The target was the bacterial medium/long-chain acyl-CoA thioesterase YigI.

Target sequence: MSETQRHVQPRIASSFKRQRIMDTLGAELVEADAGVVSIRLPFNRSHSQQDGYVHAGIISTIADSACGYAALTLLPESKEVLSIEFKINLLAPAKGEAFVARAEVVRQGRTISVCRAEVDARDGGTETLIATMTATIFAVDKKG

Starting minibinder sequence: SAEAEFGEILDTVPVGKFERRKRRVHMTDSSGETIEFAVTITVARMEDGTTRAHLSVRPVRVIH

This is the structural model for those sequences.
């Protein structure tokens, strides 16, 4: 079954394209709708540690962004989001051909949403859970 | 940047140790206004190699 049929809200796609860090990393927005977001990061040795593992900060960044965008899929166009706190567990070294951060809204509030994410390393058709995250996302009004 | 600092701490805390850092950072919202935030980063690296980290962000004031 092809993954190309997943939906991405246009406003999330636009925001994602404007993020300089995501462009630099080569990260891809795979789905972004209905409280669910997936961000795929292909492996790039220019962004890895000396031992060939992707930097933990990068893994945290795609997970946090996925949580924020997951909350944003359920909010009006007049809102934007910021992450006010998260906890991440880095469970295994980030080694693989690609990494997928998948986030979902656990509880939606008008101004505060609770999200969680998992990051899997993919290698040769095998997936390994390398990180889990819980995040609190705050909705703010766009100015104007 | 706060993201770069957080990534550095995640990568450098020794096994069996923890570190906590407090910072003030500035971010510009979509309207161009600058907001100051207080950020607390706590990172612990467990003996089995796993890392637990907590980051919290609290708005302090709007800066003109």
């Amino acid at each position: 079954m092809s993954e190309t049929q997943r939906h991405v809200q246009p406003r999330i796609a636009s925001s994602f394209k404007r993020q300089r860090i995501m462009d630099t990393l080569g990260a891809e927005l795979v789905e972004a709708d209905a409280g669910v977001v997936s961000i795929r990061l292909p492996f790039n040795r220019s962004h890895s540690q000396q031992d060939g593992y992707v930097h933990a900060g990068i893994i945290s960044t795609i997970a946090d962004s996925a949580c924020g965008y997951a909350a944003l899929t359920l909010l009006p166009e007049s809102k934007e989001v910021l992450s006010i706190e998260f906890k991440i567990n880095l469970l295994a070294p980030a080694k693989g051909e690609a990494f997928v951060a998948r986030a979902e809204v656990v509880r939606q509030g008008r101004t505060i949403s609770v999200c969680r994410a998992e990051v899997d390393a993919r290698d040769g058709g095998t997936e390994t859970l390398i990180a889990t995250m819980t995040a609190t996302i705050f909705a703010v009004d766009k100015k104007g | 940047s706060a993201e770069a600092e957080f990534g550095e701490i995640l990568d450098t805390v020794p096994v069996g140790k923890f570190e906590r850092r407090k910072r003030r950072v500035h971010m510009t919202d979509s309207s161009g206004e600058t907001i100051e935030f207080a950020v607390t980063i706590t990172v612990a690296r467990m003996e089995d190699g796993t890392t637990r980290a907590h980051l919290s962000v609290r708005p302090v004031r709007v800066i003109h």

All structures and outcomes described here were computed, and none was confirmed by experiment.

The first mutant, R52T, replaced an arginine on the binder's third strand that lay close to target Lys87. It was predicted to bind far better than the starting design and became the reference, the design on which further changes were made. Thr52 packed against target Lys87 and hydrogen-bonded to Lys87, Asn89 and the Ile88 backbone. The gain probably came from exchanging repulsion between positive charges for a short side chain with a well-placed hydroxyl.

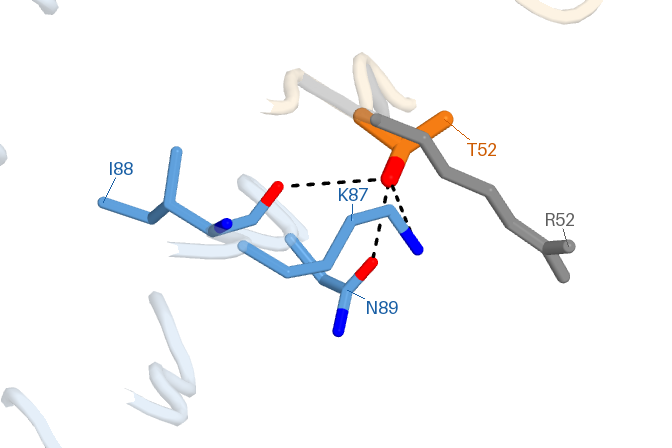
R52T beside target Lys87, Ile88 and Asn89, with the old side chain gray, the new one orange and target residues blue. In every panel, a dashed line is a polar contact in that particular model; a bond that most other predictions lack is treated as absent in the text.

In the binder's first helix, F6V replaced a ring that rested on target Ser60 and Phe86. Predicted binding was far worse. Val6 only grazed Ser60, and binder Leu10 lost contact with target Ala56. Although binder Glu3 now reached the target, valine was apparently too short to fill the space left by the ring.

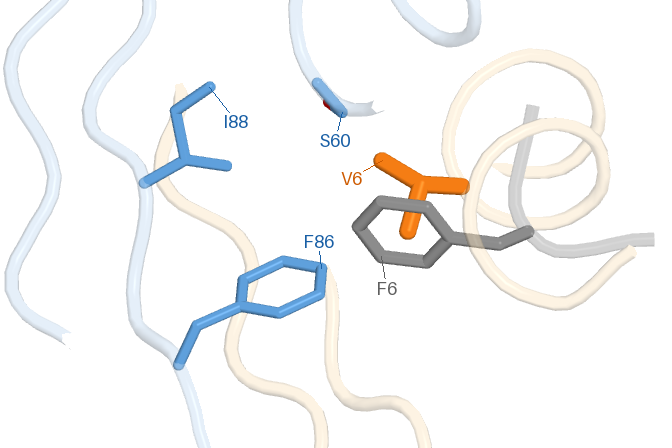
F6V with target Ser60, Phe86 and Ile88.

L10Y/A53F changed both a helix leucine that touched target Ala56 and Leu90 and a third-strand alanine whose backbone paired with target Ile88. This mutant was predicted to bind worse. Tyr10 kept the leucine's partners and Phe53 added packing against Ile88, but binder Thr52 lost two hydrogen bonds. The extra bulk may have disturbed the neighboring strand contacts, though neither change could be blamed separately.

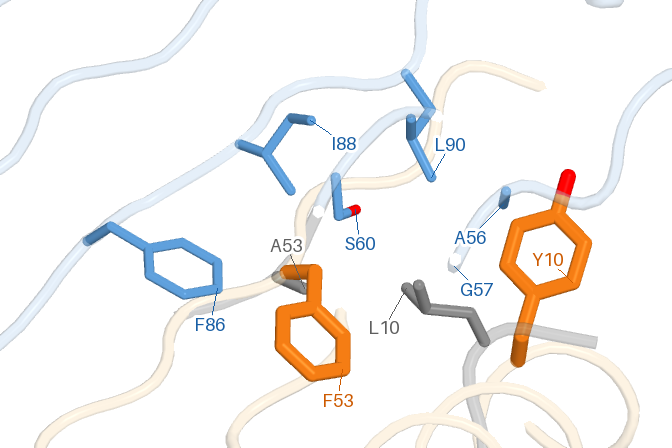
L10Y/A53F amid target Ala56, Phe86, Ile88 and Leu90.

A53D altered only that alanine, the backbone partner of target Ile88. The mutant was predicted to bind far worse, and it could not be placed reliably on the target. One plausible cause was the cost of burying a charge near the target's nonpolar Ile88 and Leu90.

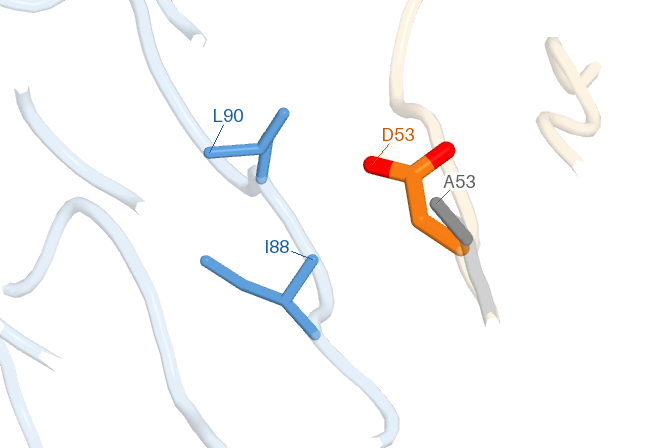
A53D laid onto the reference pose, near target Ile88 and Leu90.

With A53N, a neutral amide took the alanine's place opposite target Ile88. Again the prediction was for far worse binding, with no dependable model of the complex. Charge alone therefore seemed an incomplete explanation, and size or polarity probably mattered too.

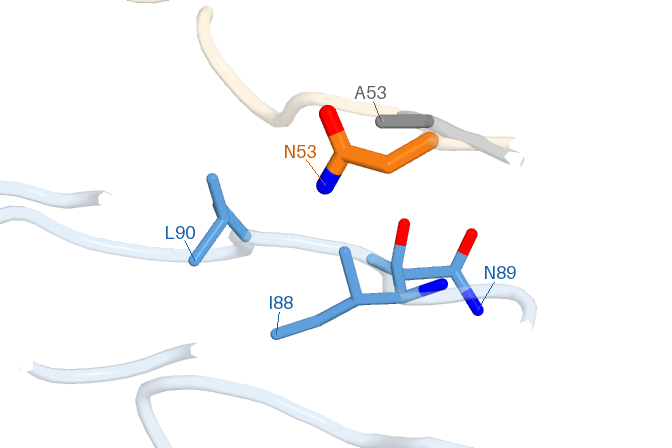
A53N laid onto the reference pose, near target Ile88, Asn89 and Leu90.

A53K put a long, positively charged side chain at the same site. It too was predicted to bind far worse, and its binding arrangement remained uncertain. The site appeared to reject polar side chains whatever their charge.

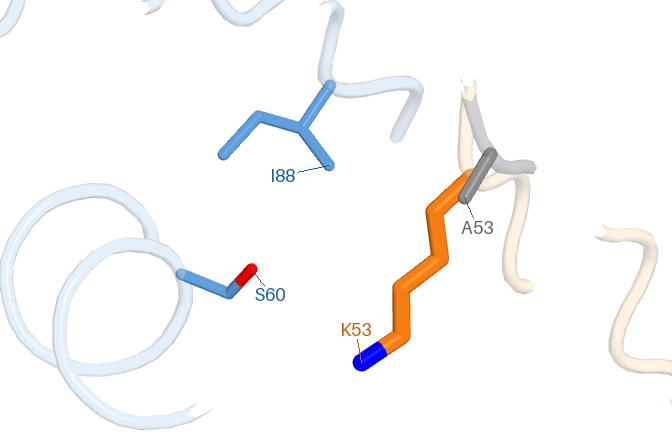
A53K with target Ser60 and Ile88.

A53M exchanged the same alanine for a flexible, nonpolar residue. The mutant was predicted to bind worse, though less severely than the polar ones. Met53 kept the backbone pairing and touched target Phe86 and Ile88, but binder Thr52 lost its hydrogen bonds to the target. Even a hydrophobic side chain seemed to fit only at its neighbor's expense.

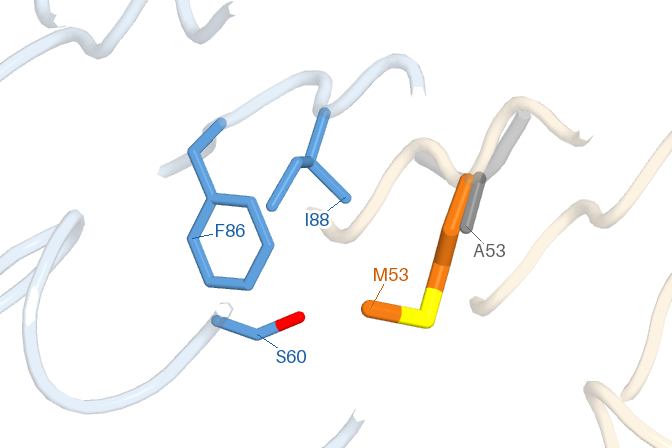
A53M among target Ser60, Phe86 and Ile88.

F6V/L55Y removed the helix ring that lay on target Ser60 and Phe86, and replaced a third-strand leucine that met Phe86 through both backbone and side chain. The pair was predicted to bind worse than the reference. Val6 again only brushed Ser60, while Tyr55 preserved the leucine's contacts. The loss was smaller than with F6V alone, suggesting that tyrosine partly made up for the missing ring.

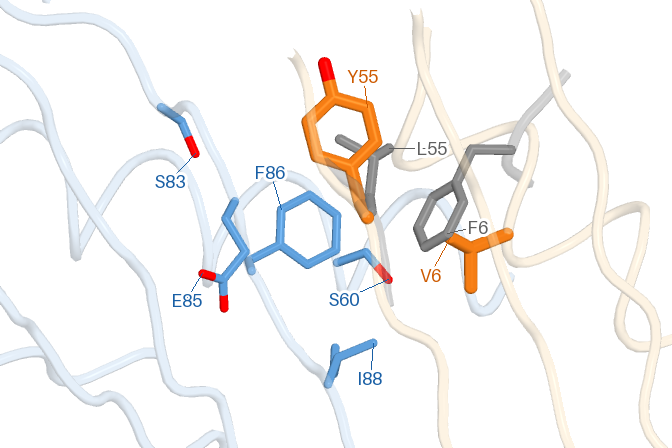
F6V/L55Y with target Ser60, Glu85, Phe86 and Ile88.

A53G deleted the methyl group from the alanine paired with target Ile88. Predicted to bind better, this mutant became the reference. Gly53 retained the backbone pairing, binder Phe6 and Leu10 now reached target Ile88, and binder Asp11 gained a hydrogen bond to the backbone of target Ala56. Removing the side chain probably let the helix settle against the target, consistent with the penalty for every larger residue tried here.

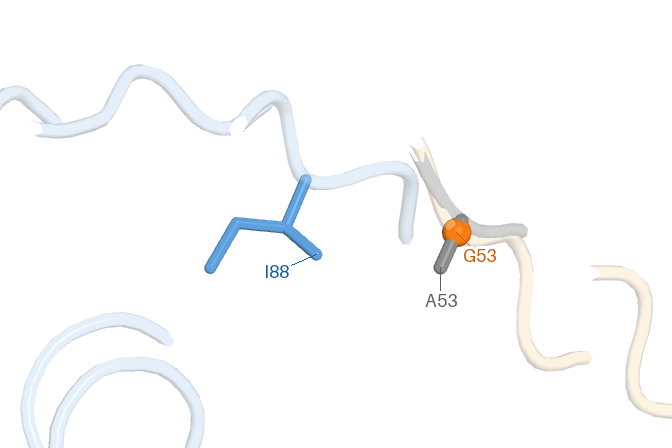
A53G opposite target Ile88.

E3M changed a helix glutamate that had no consistent contact with the target. The mutant was predicted to bind better and was carried forward as the reference. Met3 lay against target Phe86, and binder Phe6 gained contact with target Ser60, although binder Leu10 no longer touched target Ile88. Methionine likely extended the nonpolar cover over Phe86, a role for which a carboxylate is poorly suited.

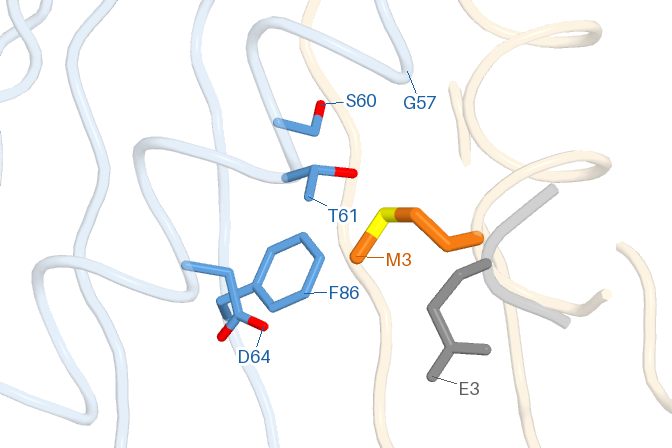
E3M near target Ser60, Thr61, Asp64 and Phe86.

D29R/V57F replaced a first-strand aspartate with no lasting target contact and a third-strand valine whose backbone paired with target Ile84. The result was better predicted binding, and both changes entered the reference. Arg29 formed a salt bridge with target Glu80 and a hydrogen bond to the backbone of target Asp141, while binder Ser30 also bonded to Glu80. Phe57 kept the pairing and leaned on target Ser83. Charge complementarity, added packing or both could have been responsible.

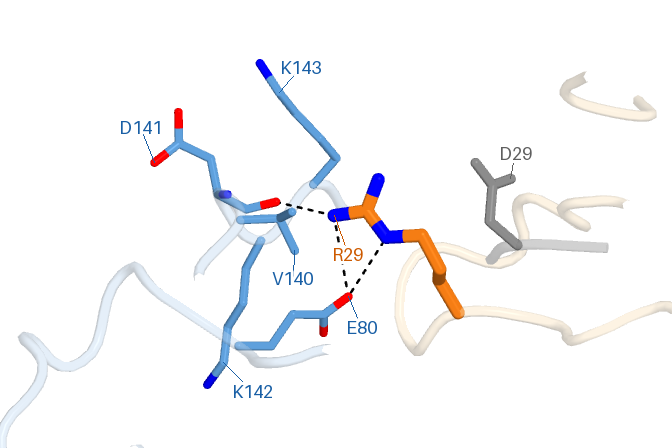
D29R with target Glu80, Val140, Asp141, Lys142 and Lys143.

S30N altered the loop serine that hydrogen-bonded to target Glu80. Predicted binding was essentially unchanged, so the reference kept serine. Asn30 made only glancing contact with Glu80, suggesting that the serine's bond contributed little.

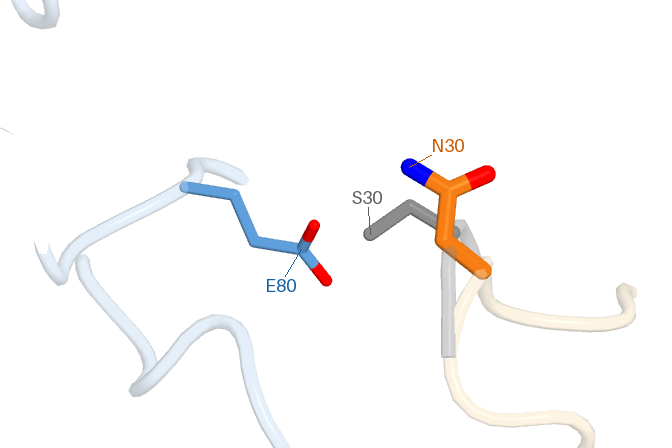
S30N beside target Glu80.

M3A/L55H shortened the methionine that touched target Ser60 and Phe86 and replaced the leucine paired with Phe86. This mutant was predicted to bind far worse. Ala3 made no persistent contact, while the binder's new His55 kept both pairing and packing with Phe86. Less nonpolar cover over that ring was a likely cause, but the share due to each change was unresolved.

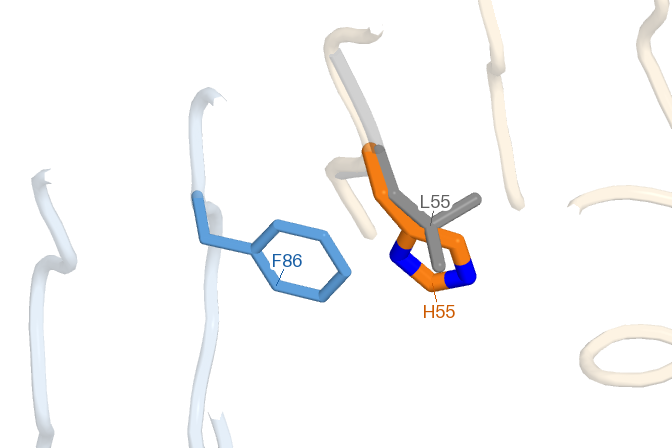
The L55H change against target Phe86.

S31Q lengthened a loop residue that rested against target Lys143. It was predicted to bind about as well as the reference and was not retained. Gln31 touched the same lysine, so this position appeared to accept either polar side chain.

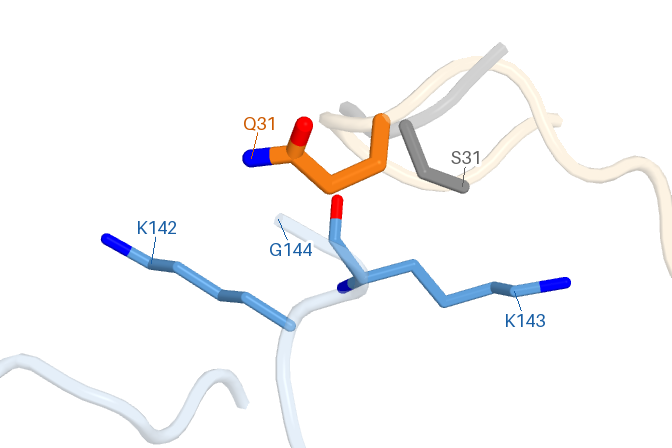
S31Q near target Lys142, Lys143 and Gly144.

L10F placed an aromatic ring where the helix leucine met target Ala56 and Leu90. Far worse binding was predicted. Phe10 kept both partners, but binder Asp11 lost its hydrogen bonds to target His55 and Ala56, and binder Thr51 lost its packing against Leu90. The ring may have displaced the helix, although the contacts did not explain why L10Y/A53F had cost less in an earlier reference.

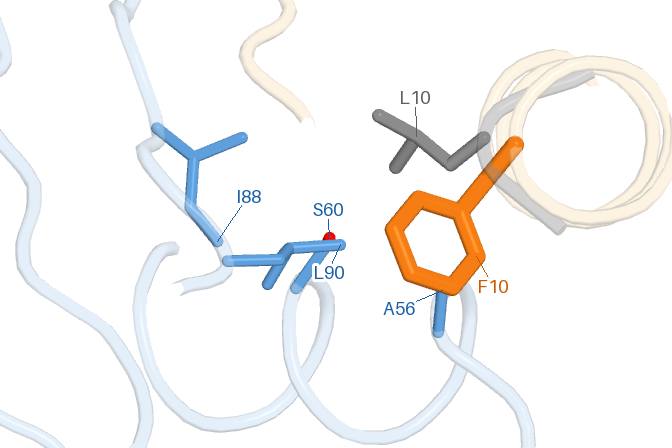
L10F among target Ala56, Ser60, Ile88 and Leu90.

T52W replaced the threonine that hydrogen-bonded to target Lys87, Asn89 and the Ile88 backbone. The mutant was predicted to bind worse. Trp52 lay against Lys87 but made none of those bonds. As with the original arginine, a large side chain seemed a poor substitute for a hydroxyl held close to the strand.

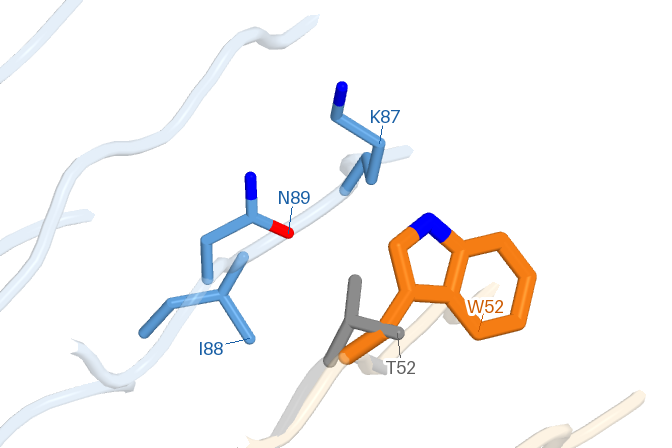
T52W with target Lys87, Ile88 and Asn89.

L10A trimmed the leucine that contacted target Ala56 and Leu90. Predicted binding stayed about level, and the reference was kept. Ala10 scarcely reached either partner and binder Asp11 lost its hydrogen bonds, but binder Met3 gained contacts with target Gly57 and Asp64, and binder Phe6 with target Ala56. The helix may have compensated by repacking. This also implied that losing the Asp11 bonds could not alone explain the L10F penalty.

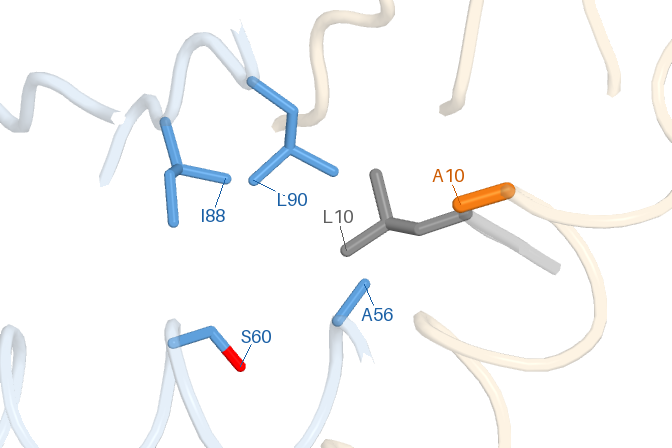
L10A with target Ala56, Ser60, Ile88 and Leu90.

D11E extended the helix aspartate that bonded to target His55 and the Ala56 backbone. The mutant was predicted to bind much like the reference, which stayed in place. Glu11 kept the backbone bond and packed against target Gln49, His55 and Ala56, perhaps offsetting the lost bond to the histidine.

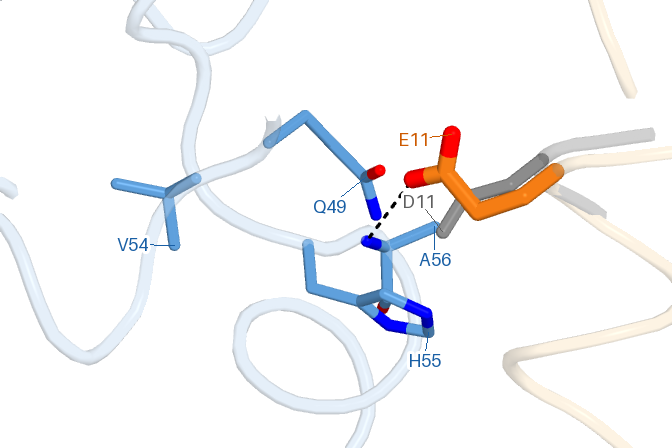
D11E near target Gln49, Val54, His55 and Ala56.

G53M added a side chain to the glycine paired with target Ile88. Predicted binding was worse, and glycine was retained. Met53 kept the pairing and packed against Ile88, but binder Phe6 lost contact with target Phe86 and Ile88. The methionine probably competed with the helix for the same space.

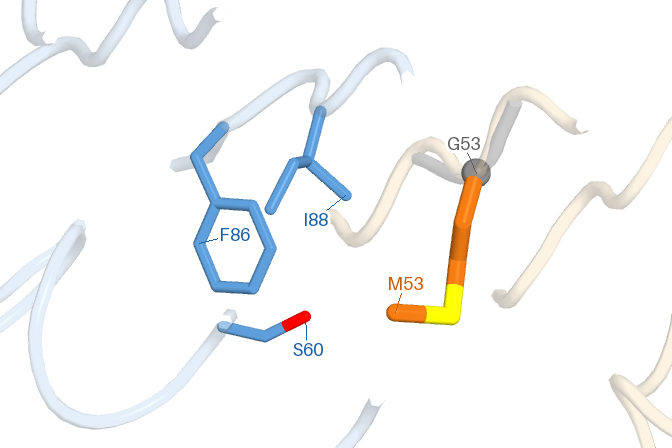
G53M among target Ser60, Phe86 and Ile88.

The best design overall was E3M/D29R/R52T/A53G/V57F. It was predicted to bind far better than the starting design, with a confidently modelled interface.

Final sequence: SAMAEFGEILDTVPVGKFERRKRRVHMTRSSGETIEFAVTITVARMEDGTTTGHLSFRPVRVIH

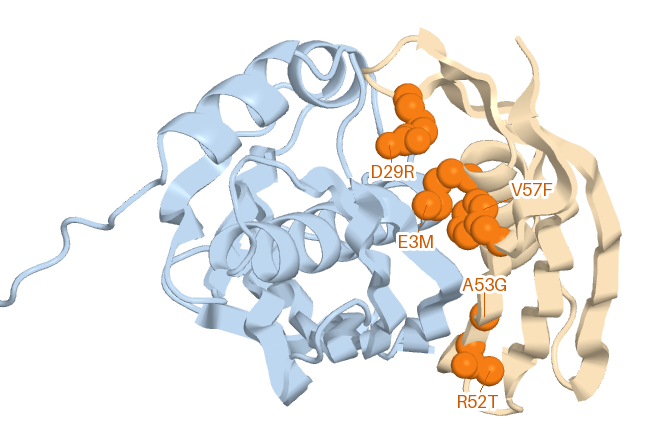
The final complex, with the target pale blue, the binder pale orange and side chains that differ from the start shown as orange spheres.

The predictions favored a binder whose third strand paired, through the backbones of residues 51, 53, 55 and 57, with target Leu90, Ile88, Phe86 and Ile84. On that strand they preferred a small hydrogen-bonding threonine at position 52 and glycine at 53, which apparently left room for the helix. Nonpolar binder residues Met3, Phe6 and Leu55 covered target Phe86, with the ring at position 6 especially important. Binder Arg29, facing target Glu80, and Phe57 were favored as a pair, while binder positions 11, 30 and 31 tolerated conservative changes and position 10 accepted leucine or alanine. The models argued against arginine or tryptophan beside target Lys87, phenylalanine at binder position 10, thinner nonpolar cover over target Phe86, and every side chain tried at binder position 53, above all the polar and charged ones.